Q: The target is a DUF3617 family protein from Pseudomonadota: MKYRFSLLACLSAAFLSFPLKAETTLPQEHPLVGLWRINLPEQNCSEIYDIRTDGTTQILSGGQVVQTRYDISLRPDAQGFYKWVDTVIQVNSESDCMGNVVPNGNVATNYIVMHVSGAKFMMCQKAELDTCFGPFLKEEGI

The starting design is an 89-residue minibinder: MEEKKQKLSDSKEEKKSMKVINKLHKKYSPQIQALGIPANDVFWVLFEGKDALEEFIKDVKEAGNLAEEKIKLVKEIFKEHQEEMEKLK

Predicted starting complex, target first:
Amino acid sequence: MKYRFSLLACLSAAFLSFPLKAETTLPQEHPLVGLWRINLPEQNCSEIYDIRTDGTTQILSGGQVVQTRYDISLRPDAQGFYKWVDTVIQVNSESDCMGNVVPNGNVATNYIVMHVSGAKFMMCQKAELDTCFGPFLKEEGI
Amino acid sequence: MEEKKQKLSDSKEEKKSMKVINKLHKKYSPQIQALGIPANDVFWVLFEGKDALEEFIKDVKEAGNLAEEKIKLVKEIFKEHQEEMEKLK
């Protein structure tokens, strides 16, 4: 049942002063770290996501440039979703591919379905597969 | 970001496809879990179609563990997906 979770995981690190380790940075080997592109052919536009180990993401969409602070889960849940909470910390005044703007401080929660290859993922509004869009494709160091 | 996602998935046909995938994934979730198949592997097979199914079969055969059982289940789900999509035409 997706509505009840018994989270008994004790994530006690050797240093008890670090109770929330996964929510601020990612290790280099995390599958989401890297450069990603989503093509939007109906808008004749593309978006580039640069997900970095230091807890930040840069998003390029049309003329819009966004910097965010993320909190991305280290591992997927039992249903295969990574949880991604993203907070806008800086954005220019430009519109994105869809003609929208986003304010500083905006918080978005999304869920990620990763392909086993590590080369693509879907971004979903809920932990439900019919809310997903994509694919986002791994860029080879463009 | 959420607005872009909503606009990107406005295709009526695309939304129907994703609902069928979600329905089948939920229906077969216990069997998928019981065989140790990563939940998102089934999603990608259904989303991408026959080429992804062939790739899944190749990878599972190479790994060897419960390969026949995994292949049988995923082929069954794939066939049901195609049947459901035919009904929506």

Where do they meet?

A: The binder's third helix lies against target strands carrying V113, M114, K120, F121 and M122, presenting N40, F43, W44, F47 and E48. Its second helix brings M18, N22 and H25 to the target loop around L129 and D130. All structures and binding effects here are predictions from computer models, not measurements.

Q: With the start as the running best, what does M1V+W44Y do?

A: This mutant is expected to be a far weaker binder. Binder W44 lies among target V113, M114, H115, K120, F121, M122 and P135 and hydrogen-bonds to the M114 backbone, whereas binder M1 has no lasting contact. The mutant cannot be placed reliably. Losing the large indole ring is the likelier cause, though the changes come together.

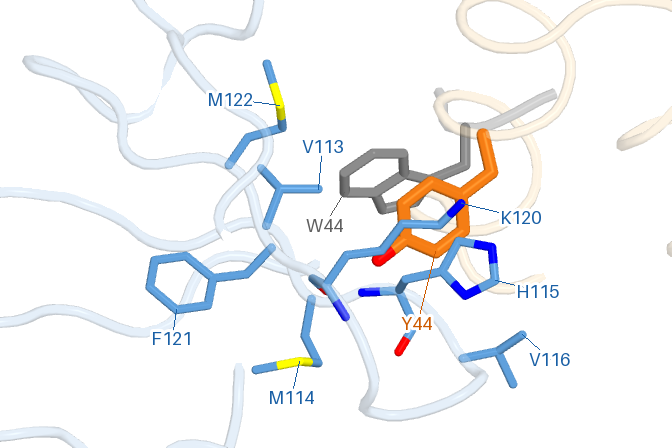
W44Y beside target V113, M114 and M122, with the old side chain gray, the new one orange and target residues blue. These views use one predicted model apiece and draw its polar contacts as dashes; only those that persist from model to model count as bonds in the text.

Q: What about F43L?

A: Predicted binding is about the same, so F43 stays. Its ring touches target V113, M122 and L129, while leucine reaches only L129. A smaller hydrophobic side chain apparently suffices here.

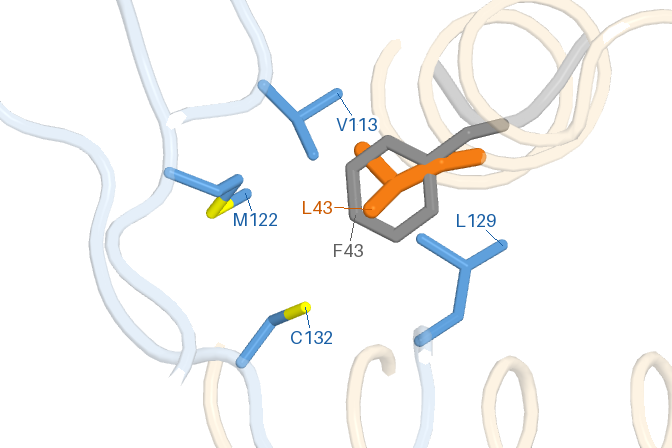
F43L with target V113, M122 and L129.

Q: And K5R+F43H?

A: A much weaker binder is expected, with no dependable pose. Binder K5, in the first helix, has no steady partner to lose. Polar histidine may suit the greasy patch under binder F43 poorly, but the arginine could contribute too.

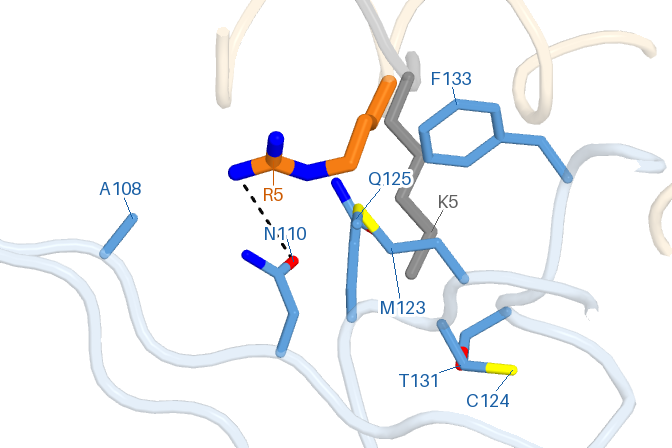
K5R near target M123, Q125 and F133.

Q: How does W44V fare?

A: It is expected to bind far more weakly, and no convincing complex forms in the model. This change isolates binder W44. Short, branched valine presumably cannot cover the same strand surface, and its side chain offers no hydrogen bond.

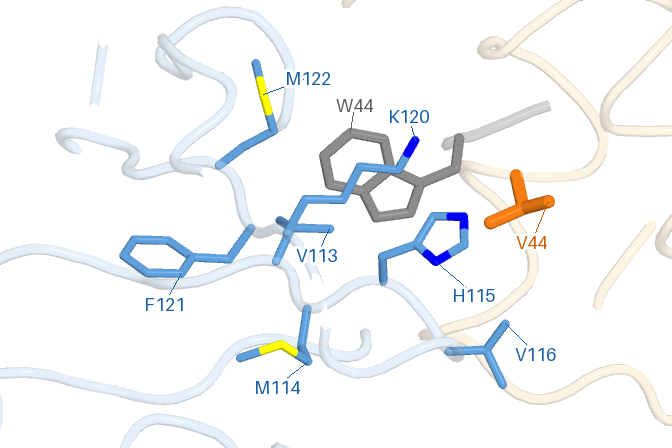
W44V with target V113, M114, H115 and M122.

Q: What happens with M18I+W44F?

A: The prediction is again a far weaker binder, of uncertain placement. Binder M18 originally rests against target D130. Phenylalanine keeps position 44 aromatic but lacks tryptophan's breadth and NH donor, so aromaticity alone may be insufficient, although M18I clouds that reading.

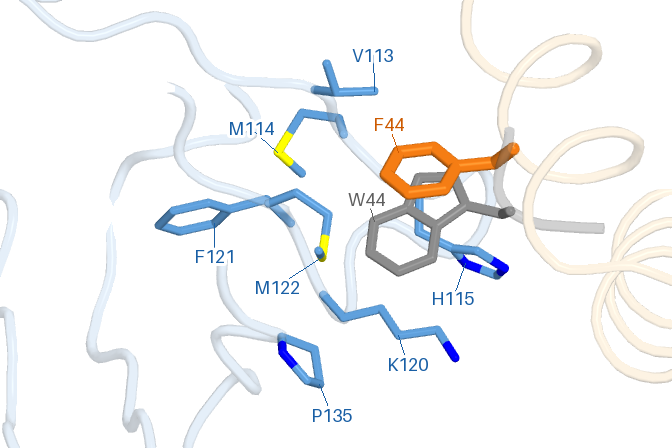
W44F among target M114, H115, F121 and P135.

Q: And F43Y+E48N?

A: This pair is expected to make a much weaker binder, without a trustworthy pose. Tyrosine brings a hydroxyl to a hydrophobic patch, and neutral asparagine cannot keep binder E48's salt bridge to target K120. Either or both could be responsible.

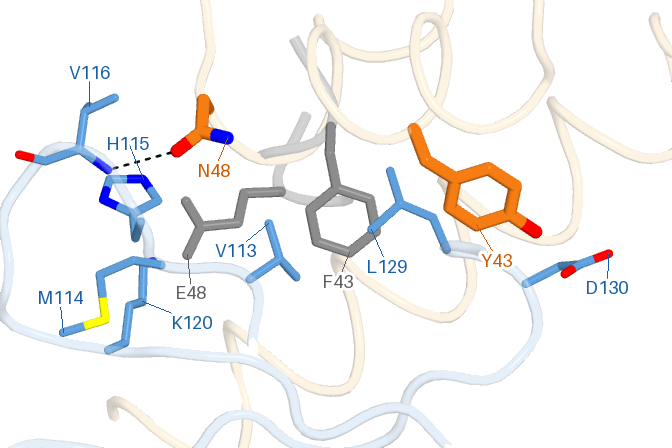
F43Y+E48N near target V113, K120 and L129.

Q: What does K26R do?

A: Expect a weaker binder, leaving the start as the running best. Binder K26, on the second helix, only grazes target E128, and the arginine version has no reliable placement. Both are positively charged, and the contacts do not explain the loss.

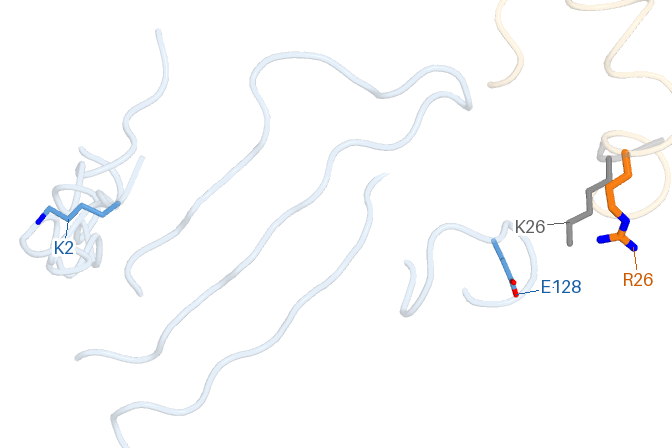
K26R with target K2 and E128.

Q: How about E2N+K5S?

A: This mutant is expected to be a stronger binder and becomes the running best. Neither old residue holds a steady contact. Now binder N2, in the opening loop, brushes target A108 and N110, while binder S5 sits against target F133. A short serine may let the first helix approach more closely, though its share cannot be separated.

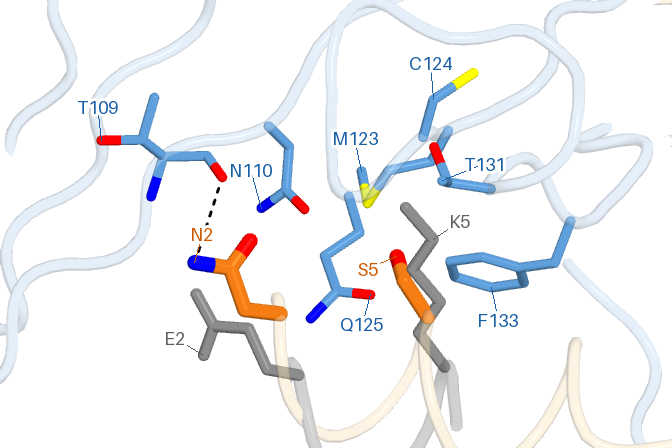
E2N+K5S near target N110, Q125 and F133.

Q: What comes of A39P+D41V?

A: A stronger binder is predicted, and both third-helix changes carry forward. Proline keeps alanine's contact with target Q79, while valine drops aspartate's faint touch on target V116. Binder W44 gains a hydrogen bond to the target V113 backbone, as binder K4 and N40 let go of target D96 and G80, respectively. The helix may be settling differently.

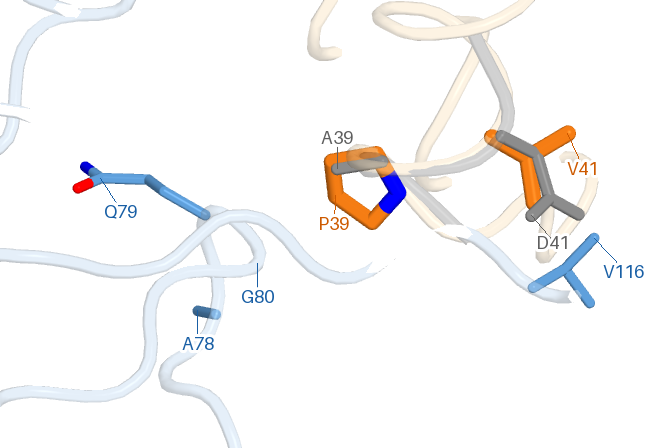
A39P+D41V with target Q79, G80 and V116.

Q: And M18L?

A: It too is expected to be a stronger binder, so L18 joins the running best. Here methionine lies against target C132, and leucine against target D130. Leucine is similarly hydrophobic but less flexible, which might help beside this loop; the contact swap alone explains little.

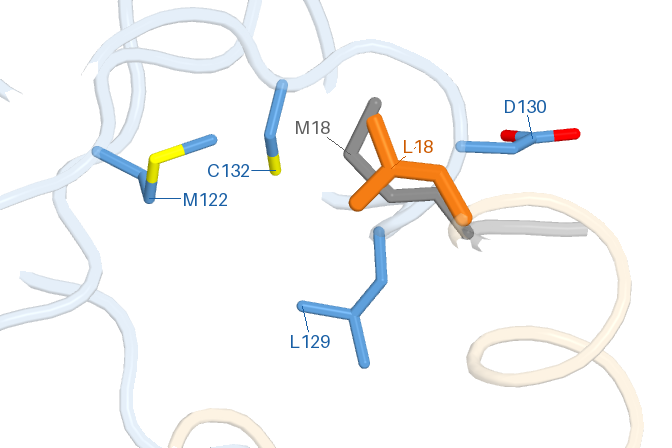
M18L beside target L129, D130 and C132.

Q: What does M1W+S5I give?

A: Binding is expected to stay level, and neither change is kept. Binder M1 meets target Y49 and M123, with a backbone hydrogen bond to Y49, whereas tryptophan meets target A108. Isoleucine keeps target F133 and adds Q125. Gains and losses may cancel.

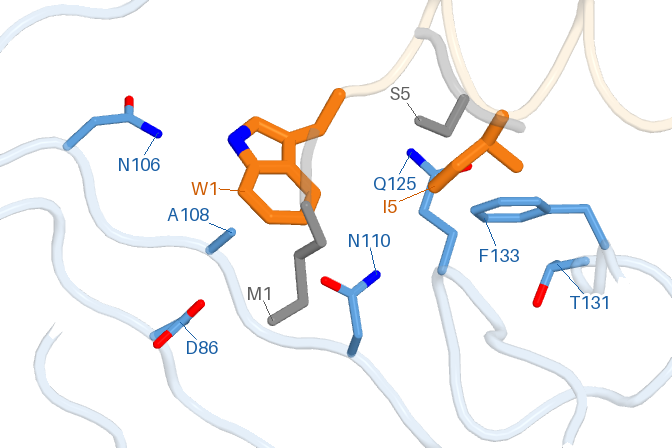
M1W+S5I with target A108, Q125 and F133.

Q: How does D10L+S29R compare?

A: It is expected to be a stronger binder and takes over as the running best. Binder L10, in a loop, skims target C132 and F133 as aspartate does, plus M122 and G134. Binder R29, on the second helix, just reaches target Q79, where serine has no partner. The benefit may be indirect: binder Q6 gains hydrogen bonds to the target backbone at D130 and C132 and contact with T131, although binder L8 leaves target L40.

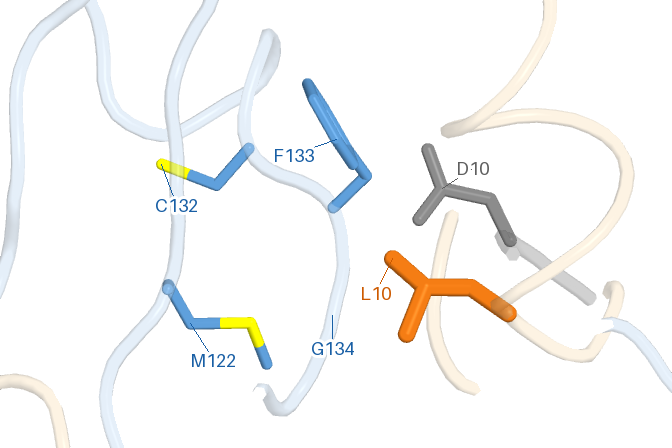
D10L near target M122, C132, F133 and G134.

Q: And S9Y+L10N?

A: The prediction is a comparable binder, so the running best stands. Binder Y9 spreads over target I38, L40, M98 and F133 and hydrogen-bonds to target E47. Serine's bond to the target G134 backbone goes, but binder N10 supplies one. The wider contact brings no evident advantage.

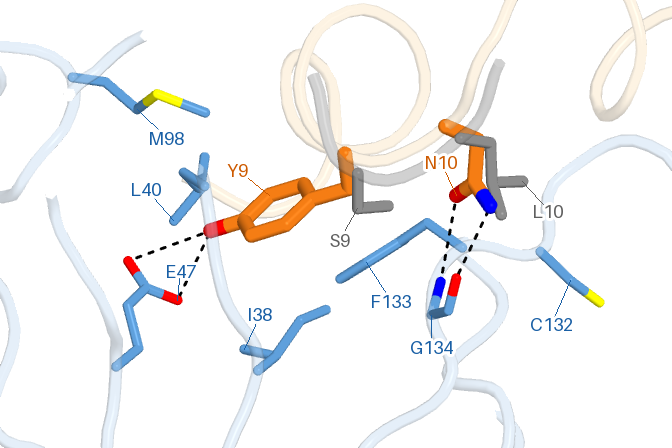
S9Y+L10N among target I38, E47, F133 and G134.

Q: What about E3Q+N22Y?

A: That mutant is expected to be a weaker binder. Binder N22 hydrogen-bonds to target E128 and the L129 backbone; tyrosine leans on that loop without either bond. Binder K26 also loses its salt bridge to target E128, and binder Q3 lacks E3's backbone hydrogen bond to target Q125. These polar losses plausibly add up.

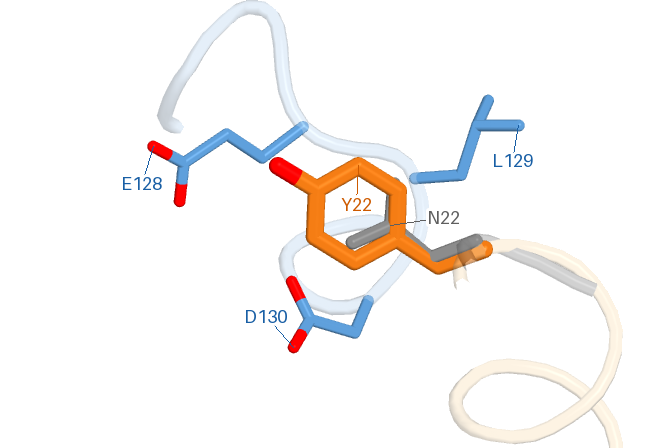
N22Y against target E128, L129 and D130.

Q: What is the result of W44V+E48S?

A: A far weaker binder is expected, with no credible pose. The changes remove binder W44's broad packing and its bond to the target V113 backbone, along with the carboxylate linking binder E48 to target H115 and K120. This agrees with W44V alone.

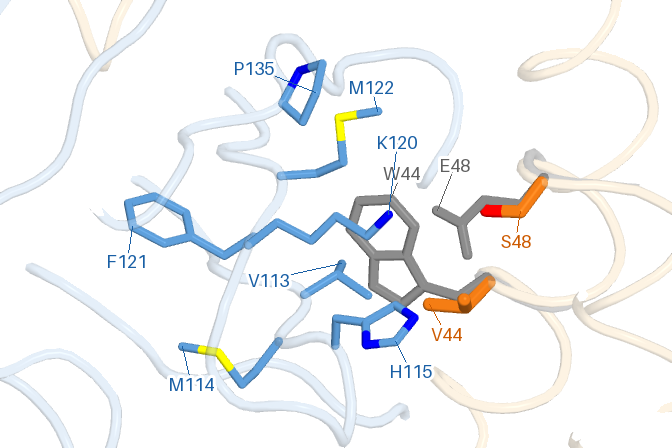
W44V+E48S with target V113, H115, K120 and M122.

Q: And M1Y+F47D?

A: Predicted binding is much weaker. Binder F47 covers target M122, but aspartate makes no lasting contact, probably because a charge suits that nonpolar surface badly. Binder position 1 moves from target Y49 to I59, V66, T68 and V88, with a hydrogen bond to target D86. Binder Q6 and W44 each lose a bond to the target backbone, and neither change can take sole blame.

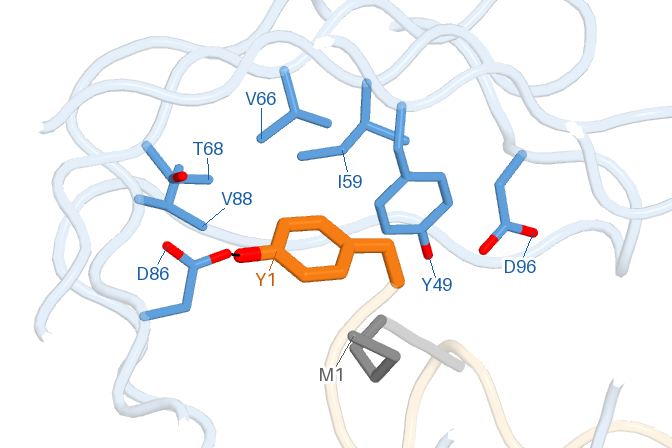
M1Y near target Y49, I59, V66 and D86.

Q: How does N2Y+F43Y do?

A: It is expected to be a weaker binder. Binder position 2 trades a glancing contact with target Q125 for others at V101, V102 and N106. Binder Y43 retains phenylalanine's partners, so the contacts give no clear cause, though its hydroxyl may be costly to bury.

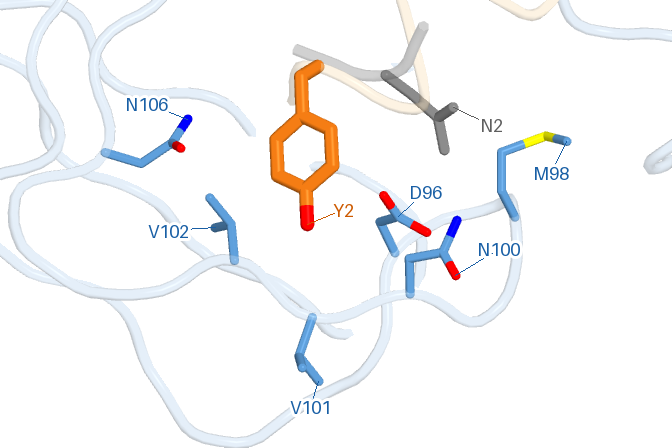
N2Y near target V101, V102 and N106.

Q: What about M1F?

A: No real difference in binding is expected, and M1 remains. Phenylalanine keeps target Y49 and adds M123, F133 and F136. The binder's tip may be too mobile to profit.

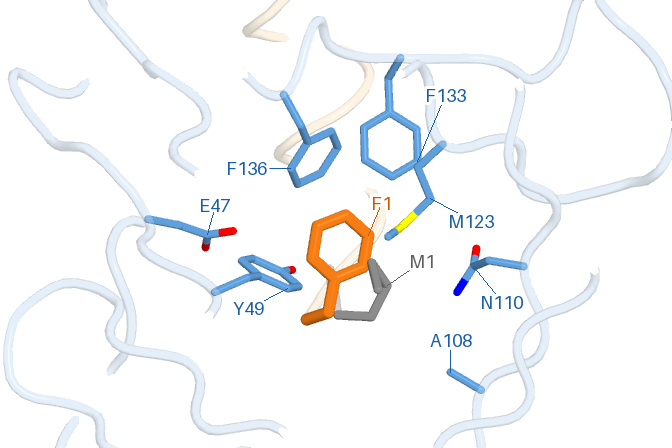
M1F with target Y49, M123, F133 and F136.

Q: And K26Q+E48D?

A: This is expected to be a similarly strong binder and is not adopted. Glutamine gives up the salt bridge to target E128, while aspartate keeps the one to target K120 but loses the hydrogen bond to H115. Binder S5 and S6 shed contacts too. These losses appear tolerable in this combination.

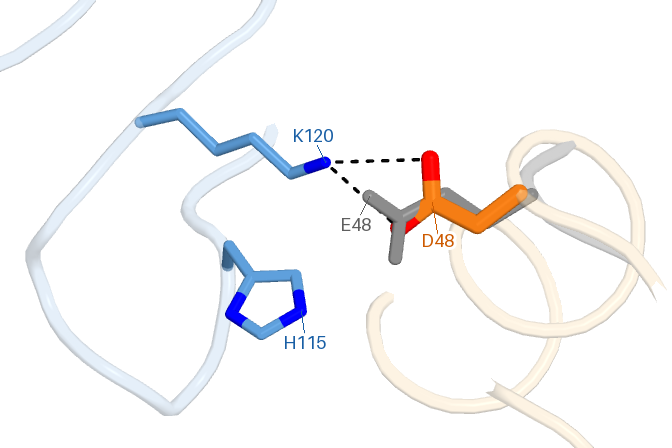
E48D beside target H115 and K120.

Q: Which design is best overall?

A: The one carrying E2N+K5S+D10L+M18L+S29R+A39P+D41V, which has a confidently modelled interface and is expected to be a far stronger binder than the start: MNEKSQKLSLSKEEKKSLKVINKLHKKYRPQIQALGIPPNVVFWVLFEGKDALEEFIKDVKEAGNLAEEKIKLVKEIFKEHQEEMEKLK

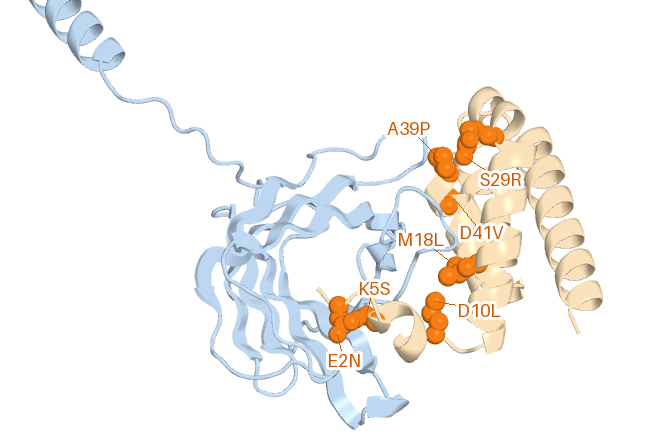
The final complex, with the target pale blue, the binder pale orange and side chains that differ from the start as orange spheres.

Q: What does this target want from a binder?

A: The predictions favor tryptophan at binder position 44, spanning the target strands and bonding to their backbone; every mutant replacing it is expected to bind far more weakly. Beside it they favor hydrophobic residues over target V113, M122 and L129: phenylalanine or leucine at binder position 43, and phenylalanine at 47. Polar or charged replacements there look best avoided, though that evidence comes from paired changes.

Around this core, the models favor an acidic binder residue at 48 facing target K120, leucine at 18, and a small hydrogen-bonding asparagine at 22 rather than tyrosine. At binder position 26, lysine is preferred to arginine, and glutamine seems tolerated. They also favor binder P39 with V41, and a first helix whose S5, Q6 and S9 follow the target loop from D130 to G134. Extra aromatic bulk at binder positions 1, 2 or 9 brings no predicted gain in these mutants, even where it touches more of the target.